Interviewer: The target is acyl-CoA thioesterase from an Ignavibacteriota bacterium: MYSVEYKVMFSDTDPGGIMFFANYFKIAHFAYEQFFASFNLKKNYFQNDEFVIPIINSNGDFKAPVKFGDTIICGVFVEKIGTTSFTLNYELLVNDRIAAEIKTTHVFVKKSDFKKAELPEDLKECLKQHSI

The starting nanobody, numbered sequentially, is: QVQLVESGGGLVQAGGSLRLSCAASGATFSTYIMTWFRQAPGKEREFVAAVSASGRLTTYLPSVKGRFTISRDNAKNTVYLQMSSLKPEDTAVYYCGGGPIGDAYKRSDYDYWGQGTQVTVSS

Co-folded model of the target and the binder:
């Protein structure tokens, strides 16, 4: 498991002063980027000429309001590792309560033909260390 | 000012059980990922188990999964490691650690560490 801190900005909130739901996914994606960076892999899987990792499905469960100035602790957990895909789970806390639960499914794809490819072994090993 | 104090170690026969506790003082750890590491003589400190801030999500070293259970009681500011089916290879000093951010596997990501408690499993 991996975690990051995110301070809620004024621009993250709607006219009612509460986090606009789409920004939970943006914050989860921020945590995902930091999570991959923490692997210290030789290859940058976000920025290369060979492949891309699109999200093909996402889910959100919004359990409590989040306000401007709140600090979110976002935990990132690997729920499932497939041959060409993986699923991440995110637990977003404000203080000691769960504010949101997010899930994303990612697919490993070659840029040359946009077809599914097997997860590289170095990436798969790192994901296995963080599996639920 | 912040202190983590492990307790509950001791000598136990193989197949036995122990419950380790990690009590925190000087700060509230309700938003922290809490982790147990262990170090056997002559070996590097190794990850054992971690629990999310909410207590909902846990992860384990593969060799202890199914035998050890990490849990937390945020009201008591305490983390537990219930160990069962203990083996001689589980003999080590057990340390708890806490940090609000970072990778539960990387000891360098942790802000706070305890002094450790000895667990010895005899055959």

Designer: Every structure and outcome here is a model's prediction, and none is an experimental measurement.

Interviewer: In the binder, Thr31 in CDR1 has no steady contact, while Arg56 in CDR2 forms salt bridges with target Glu91 and Glu101. What happens to binding with Thr31 to Arg plus Arg56 to Tyr?

Designer: Predicted binding gets weaker, and the model cannot place the binder reliably. Removing a positive charge beside two glutamates is a plausible cause, though either mutation could be responsible.

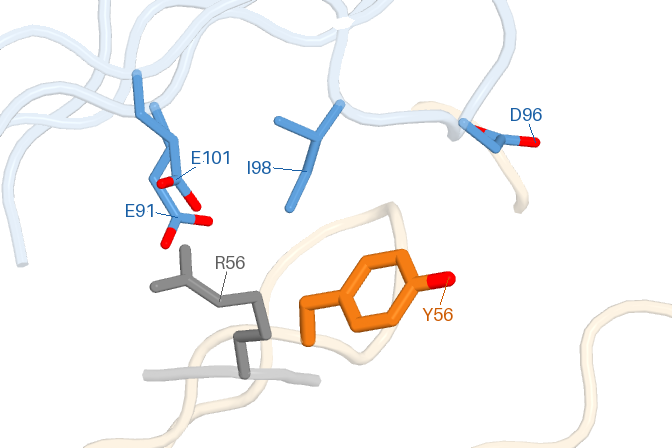
Arg56 to Tyr near target Glu91 and Glu101, with the old side chain gray, the new one orange and target residues blue. The close-ups each come from a single predicted structure, whose polar contacts are dashed; the text counts only contacts that most of the models share.

Interviewer: Binder Tyr105 in CDR3 rests against target Gln129. Would Tyr105 to Asp be an affinity-maturing mutation?

Designer: No, it erodes predicted affinity and leaves the binding position uncertain. A short, charged side chain probably cannot cover the surface that the ring does.

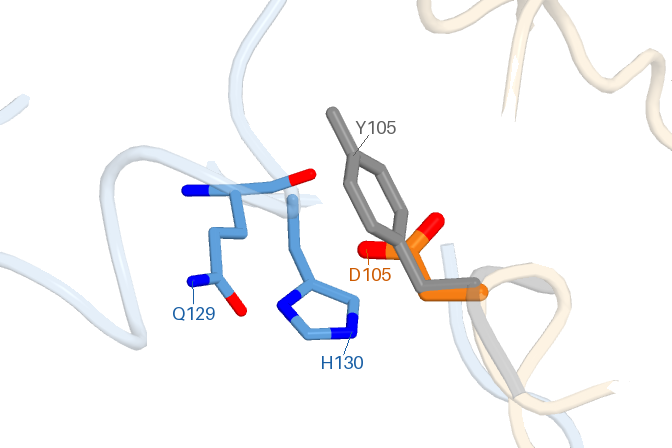
Tyr105 to Asp, with target Gln129 and His130.

Interviewer: Binder Ala50 in CDR2 and Ala104 in CDR3 both touch target Met1, and Ala104 also makes a backbone hydrogen bond with it. How do Ala50 to Val and Ala104 to Glu affect recognition?

Designer: Predicted recognition suffers, with no dependable arrangement of the complex. Larger side chains may crowd the methionine, but their effects cannot be separated.

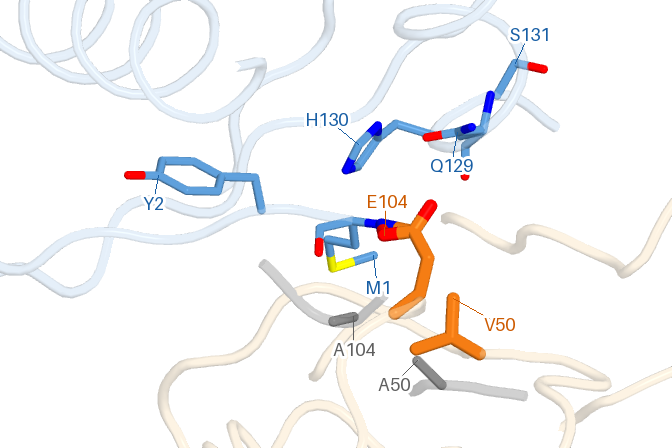
Ala104 to Glu and Ala50 to Val around target Met1 and Tyr2.

Interviewer: Binder Ser52 in CDR2 touches target Met1 and Phe77 and hydrogen-bonds to Glu91. The backbone of Pro100 in CDR3 bonds to target Ser3. Do Ser52 to Asn and Pro100 to Asp improve complementarity?

Designer: No, modelled binding is about the same. Asn52 keeps Met1 and Glu91 but loses Phe77, binder Ser54 leaves target Ile98, and Asp100 sits near the like-charged target Glu5. The contacts don't explain why this costs so little.

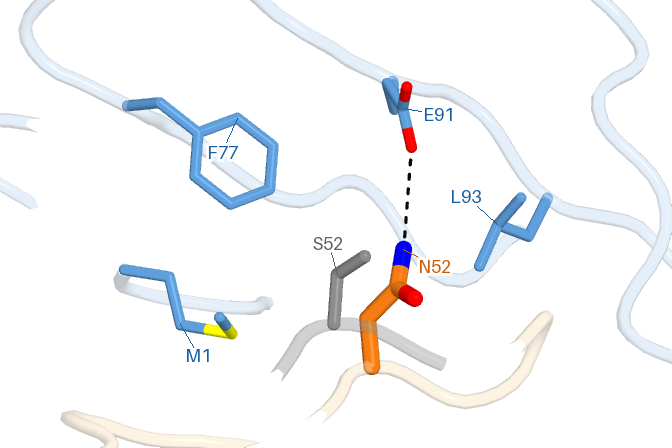
Ser52 to Asn, with target Met1, Phe77 and Glu91.

Interviewer: Back to binder Thr31, which has no steady partner. Tell me what Thr31 to Val does to affinity.

Designer: It leaves predicted affinity roughly unchanged. Valine reaches target Asn95, but a nonpolar touch on a polar loop residue probably offers little. The starting design remains the parent, our best so far.

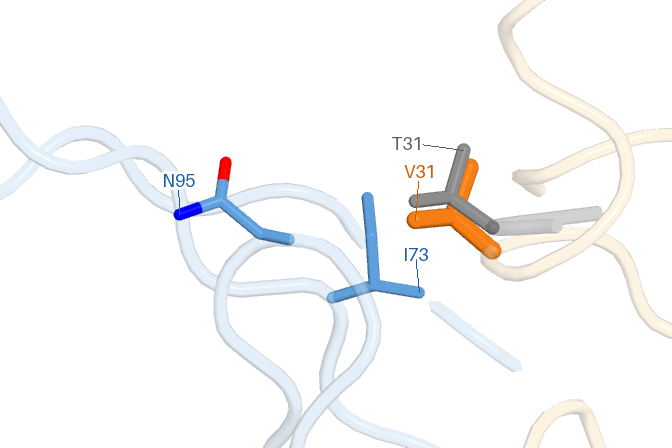
Thr31 to Val, with target Ile73 and Asn95.

Interviewer: Binder Pro100 has that backbone bond to target Ser3. What happens if we go with Pro100 to Arg?

Designer: Predicted binding improves. Arginine forms a salt bridge with target Glu5 and lies against Ile73, suiting a strand surface that offers both charge and hydrocarbon. That apparently outweighs losing the bond from binder Ser52 to target Glu91. This becomes the parent.

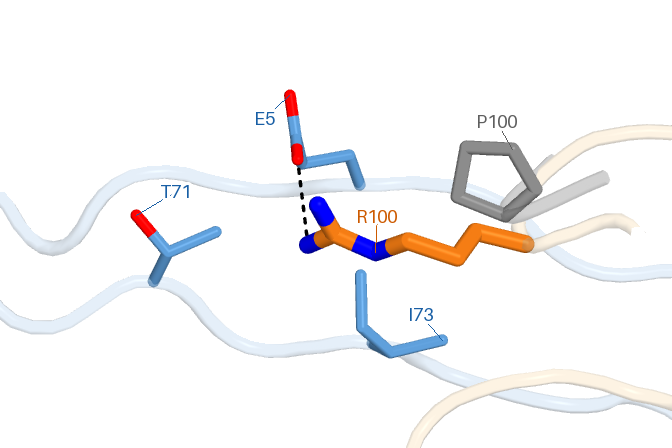
Pro100 to Arg, with target Glu5, Thr71 and Ile73.

Interviewer: Binder Tyr105 now contacts target Gln129 and His130 and bonds to the Gln129 backbone. Its neighbour Lys106 only grazes target Ser38 and Asn40. Would Tyr105 to Asn with Lys106 to Leu mature affinity?

Designer: No, computed affinity falls. Asn105 keeps the hydrogen bond but loses the packing, and Leu106 finds no steady partner. Covering this target helix may matter more than bonding to it, though both positions change.

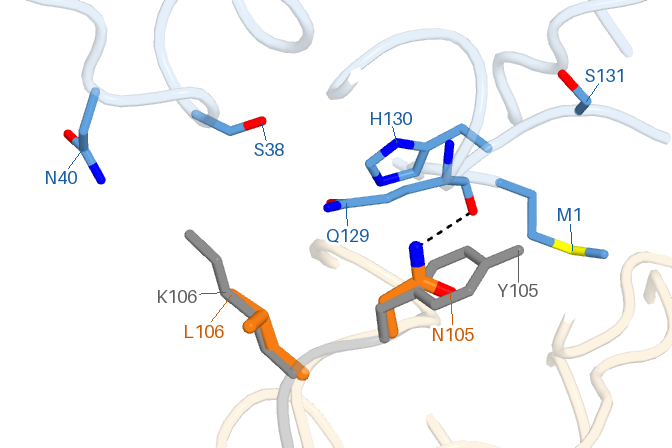
Tyr105 to Asn and Lys106 to Leu, with target Ser38, Asn40, Gln129 and His130.

Interviewer: Binder Gly102 in CDR3 makes a backbone-to-backbone hydrogen bond with target Ser3. Help me understand how Gly102 to Ser affects recognition.

Designer: Predicted recognition suffers badly, and the binder's placement becomes unreliable. The loop may need glycine's backbone freedom to lie comfortably along this strand.

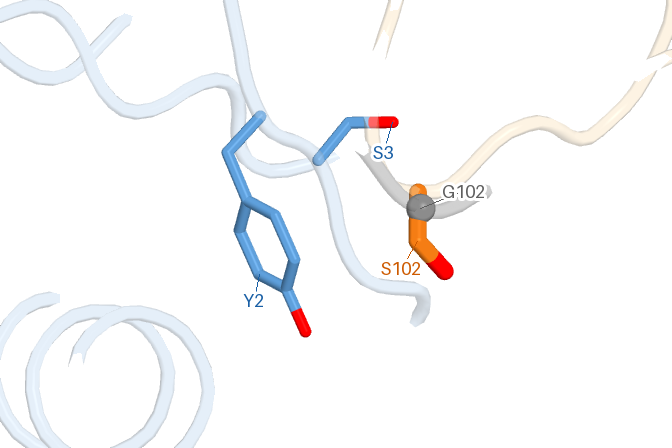
Gly102 to Ser beside target Tyr2 and Ser3.

Interviewer: Starting from that same glycine and its bond to target Ser3, does Gly102 to Lys improve complementarity?

Designer: No, modelled binding worsens, though less than with serine. Lysine keeps the backbone bond and touches target Tyr2. Binder Ala50 and Ser52 regain target Met1 and Glu91 respectively, while binder Ile101 trades packing on target Glu5 for a backbone bond to Ser3. Both results fit a preference for glycine, but the contacts don't explain why the larger replacement fares better.

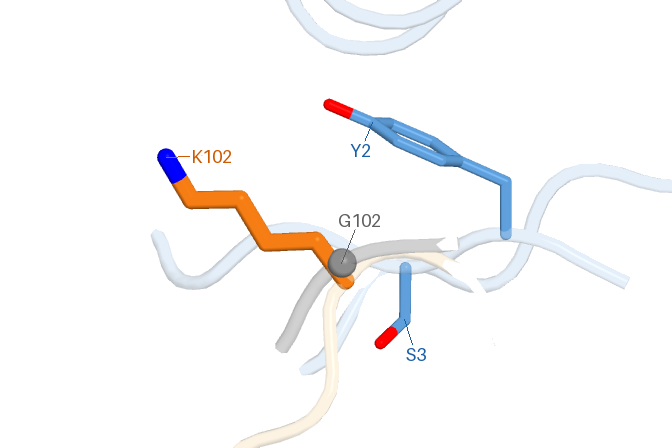
Gly102 to Lys beside target Tyr2 and Ser3.

Interviewer: Binder Thr58 in CDR2 brushes target Met1 and Ile132, and Tyr105 still has its packing on target Gln129 and His130 and its hydrogen bond. What do Thr58 to Ala and Tyr105 to Leu do to affinity?

Designer: They raise predicted affinity, and both enter the parent. Ala58 remains peripheral, while Leu105 packs against both helix residues without the hydrogen bond. Nonpolar coverage seems sufficient there, although neither mutation can take sole credit.

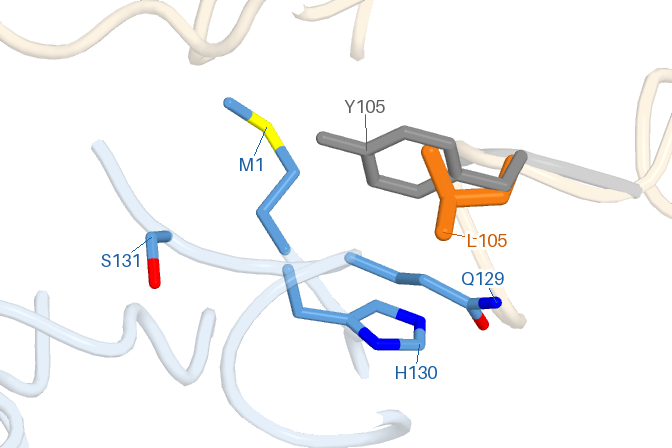
Tyr105 to Leu, with target Gln129 and His130.

Interviewer: Binder Arg100 pairs with target Glu5, and Leu105 covers target Gln129 and His130. What happens with Arg100 to Ala and Leu105 to Arg?

Designer: Predicted binding weakens. Ala100 merely skims target Ser3, and Arg105 packs and bonds with Gln129 but leaves His130. Binder Gly102 gains a backbone bond to Ser3, but Ile101 loses Glu5 and Asp103 loses its bond to His130. The missing salt bridge and looser hold on the histidine may both contribute.

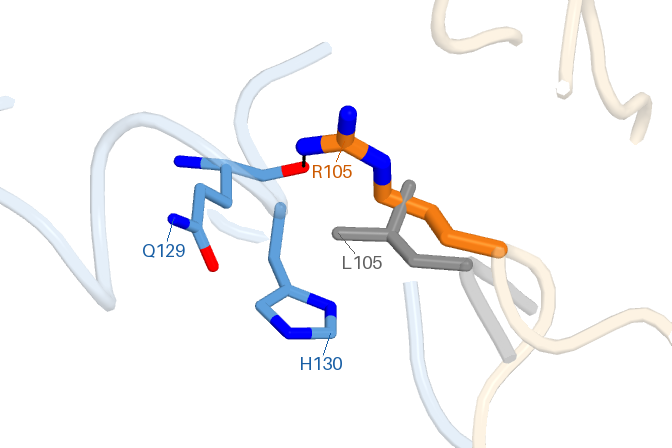
Leu105 to Arg, with target Gln129 and His130.

Interviewer: Binder Ile101 in CDR3 rests on target Val4 and Glu5, with Leu105 on the helix as before. Would Ile101 to Tyr with Leu105 to Arg be affinity-maturing?

Designer: No, predicted affinity drops sharply. Tyr101 keeps the same partners, Arg105 again holds Gln129 without His130, and binder Arg56 picks up target Ile98. The ring may fit poorly against the strand, but the contacts don't account for so large a loss.

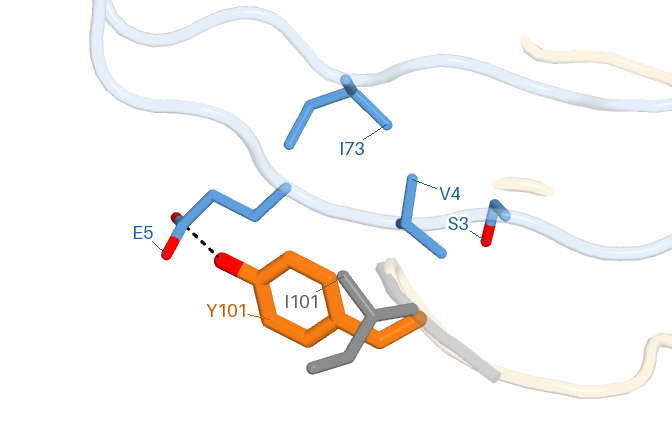
Ile101 to Tyr, with target Ser3, Val4 and Glu5.

Interviewer: Binder Ala58 lightly touches target Met1 and Ile132, and Arg100 bridges to target Glu5. How is recognition affected by the reversions Ala58 to Thr and Arg100 to Pro?

Designer: It is predicted to suffer greatly. Thr58 stays marginal, and Pro100 recovers its backbone bond to target Ser3 but has no salt bridge. Since arginine alone beat proline earlier, losing it probably explains at least part of the drop.

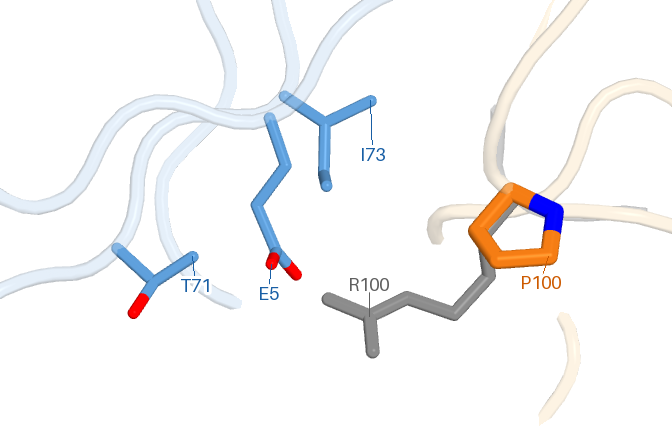
Arg100 to Pro, with target Glu5, Thr71 and Ile73.

Interviewer: In the binder's CDR2, Ala53 just reaches target Leu93, and Leu57 contacts target Phe77 and Ile132. Do Ala53 to Arg and Leu57 to Tyr improve complementarity?

Designer: Yes, modelled binding improves greatly. Arg53 hydrogen-bonds to target Ser3 and lies along Leu93. Tyr57 keeps leucine's partners, adds target Asn89 and Glu91, and bonds to Asn89. Binder Thr59 gains target His130, while Ser54 loses target Ile98. The larger side chains probably cover more of the target's sheet, and the pair goes into the parent together.

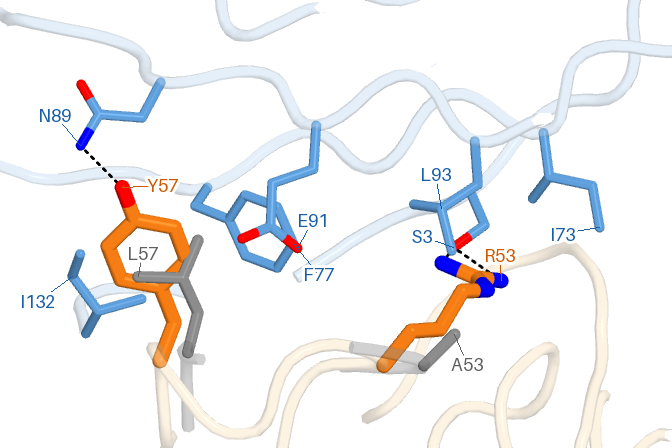
Leu57 to Tyr and Ala53 to Arg, with target Ser3, Phe77, Asn89, Glu91, Leu93 and Ile132.

Interviewer: Binder Arg56 now forms a salt bridge with target Glu101. Tell me what Arg56 to Lys does to affinity.

Designer: Predicted affinity stays about level. Lysine makes the same bridge, suggesting that either positive side chain serves. The parent keeps arginine.

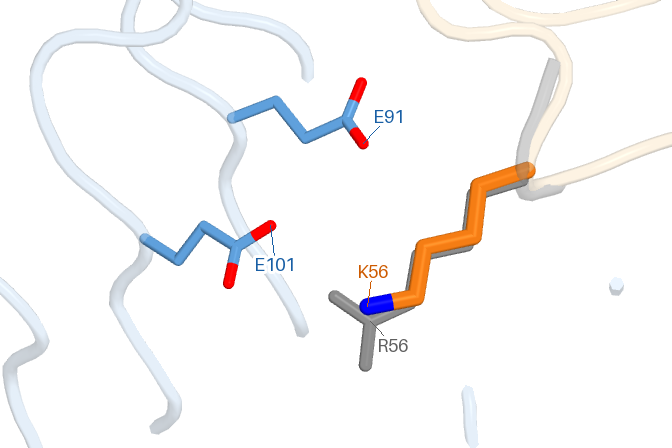
Arg56 to Lys, with target Glu91 and Glu101.

Interviewer: Binder Ser30 in CDR1 grazes target Leu93 and Asp96, and Tyr57 spans target Phe77, Asn89, Glu91 and Ile132, bonding to Asn89. What happens with Ser30 to Phe and Tyr57 to Phe?

Designer: Very little, according to the prediction, so the parent stays. Phe30 lies against target Leu93, Asp96, Arg97 and Ile98, and binder Thr31 reaches Leu93. Phe57 keeps the packing but loses the hydrogen bond. Either the hydroxyl matters little or the new CDR1 contacts offset its loss.

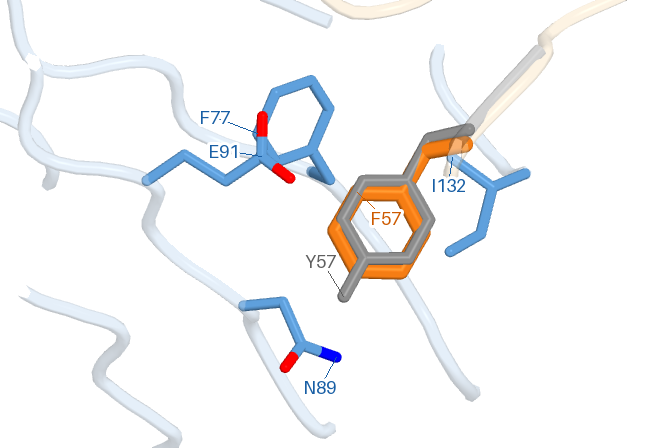
Tyr57 to Phe, with target Phe77, Asn89, Glu91 and Ile132.

Interviewer: Binder Ile33 in CDR1 touches target Met1, and Ile101 rests on target Val4. Would Ile33 to Trp with Ile101 to Asn mature affinity?

Designer: No, it erodes computed affinity. Trp33 keeps Met1 and adds target Ser3, while Asn101 only skims Ser3, Val4 and Glu5. Losing nonpolar packing on the valine may be the cost, though tryptophan's bulk could also contribute.

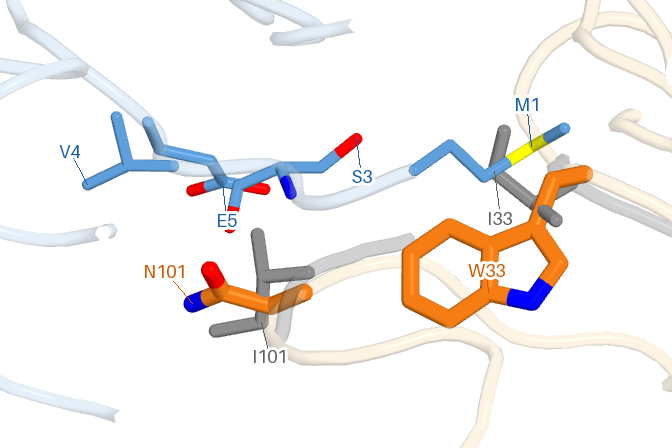
Ile101 to Asn and Ile33 to Trp, with target Met1, Ser3, Val4 and Glu5.

Interviewer: Which design comes out best overall?

Designer: The one carrying Ala53 to Arg, Leu57 to Tyr, Thr58 to Ala, Pro100 to Arg and Tyr105 to Leu. It has a confidently modelled interface and is predicted to bind far better than the start: QVQLVESGGGLVQAGGSLRLSCAASGATFSTYIMTWFRQAPGKEREFVAAVSRSGRYATYLPSVKGRFTISRDNAKNTVYLQMSSLKPEDTAVYYCGGGRIGDALKRSDYDYWGQGTQVTVSS

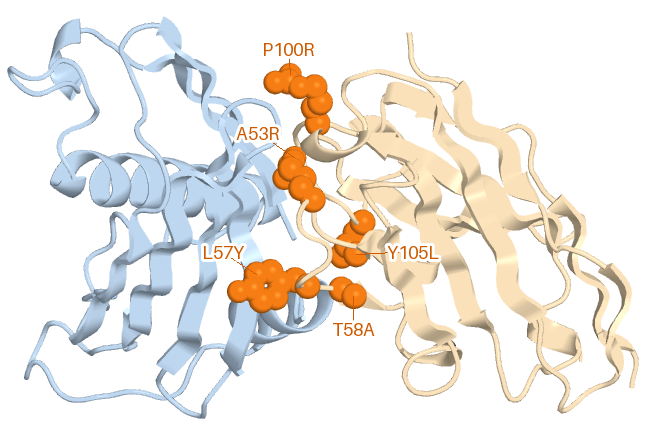
The final complex, with the target pale blue, the binder pale orange and side chains that differ from the start as orange spheres.

Interviewer: What does this target want from a binder?

Designer: The predictions favor a CDR3 that follows the target's first residues, with backbone bonds from binder Gly102 to Ser3 and from Ala104 to Met1. Beside these, binder Arg100 pairs with target Glu5 and Ile101 covers target Val4. Binder Asp103 bonds to target His130, and Leu105 supplies nonpolar packing on Gln129 and His130.

In CDR2, they favor arginine or lysine at 56 facing target Glu101, and an aromatic ring at 57 over target Phe77, together with Arg53 reaching target Ser3 and Leu93. Extra contacts from binder positions 30 and 31 bring no clear predicted gain.

They disfavor replacing Gly102, giving up the positive charge at 100, or putting aspartate at 105. Less certainly, because these come from paired mutations, they also argue against asparagine or arginine at 105, tyrosine or asparagine at 101, and added bulk at binder positions 33, 50 and 104 around target Met1.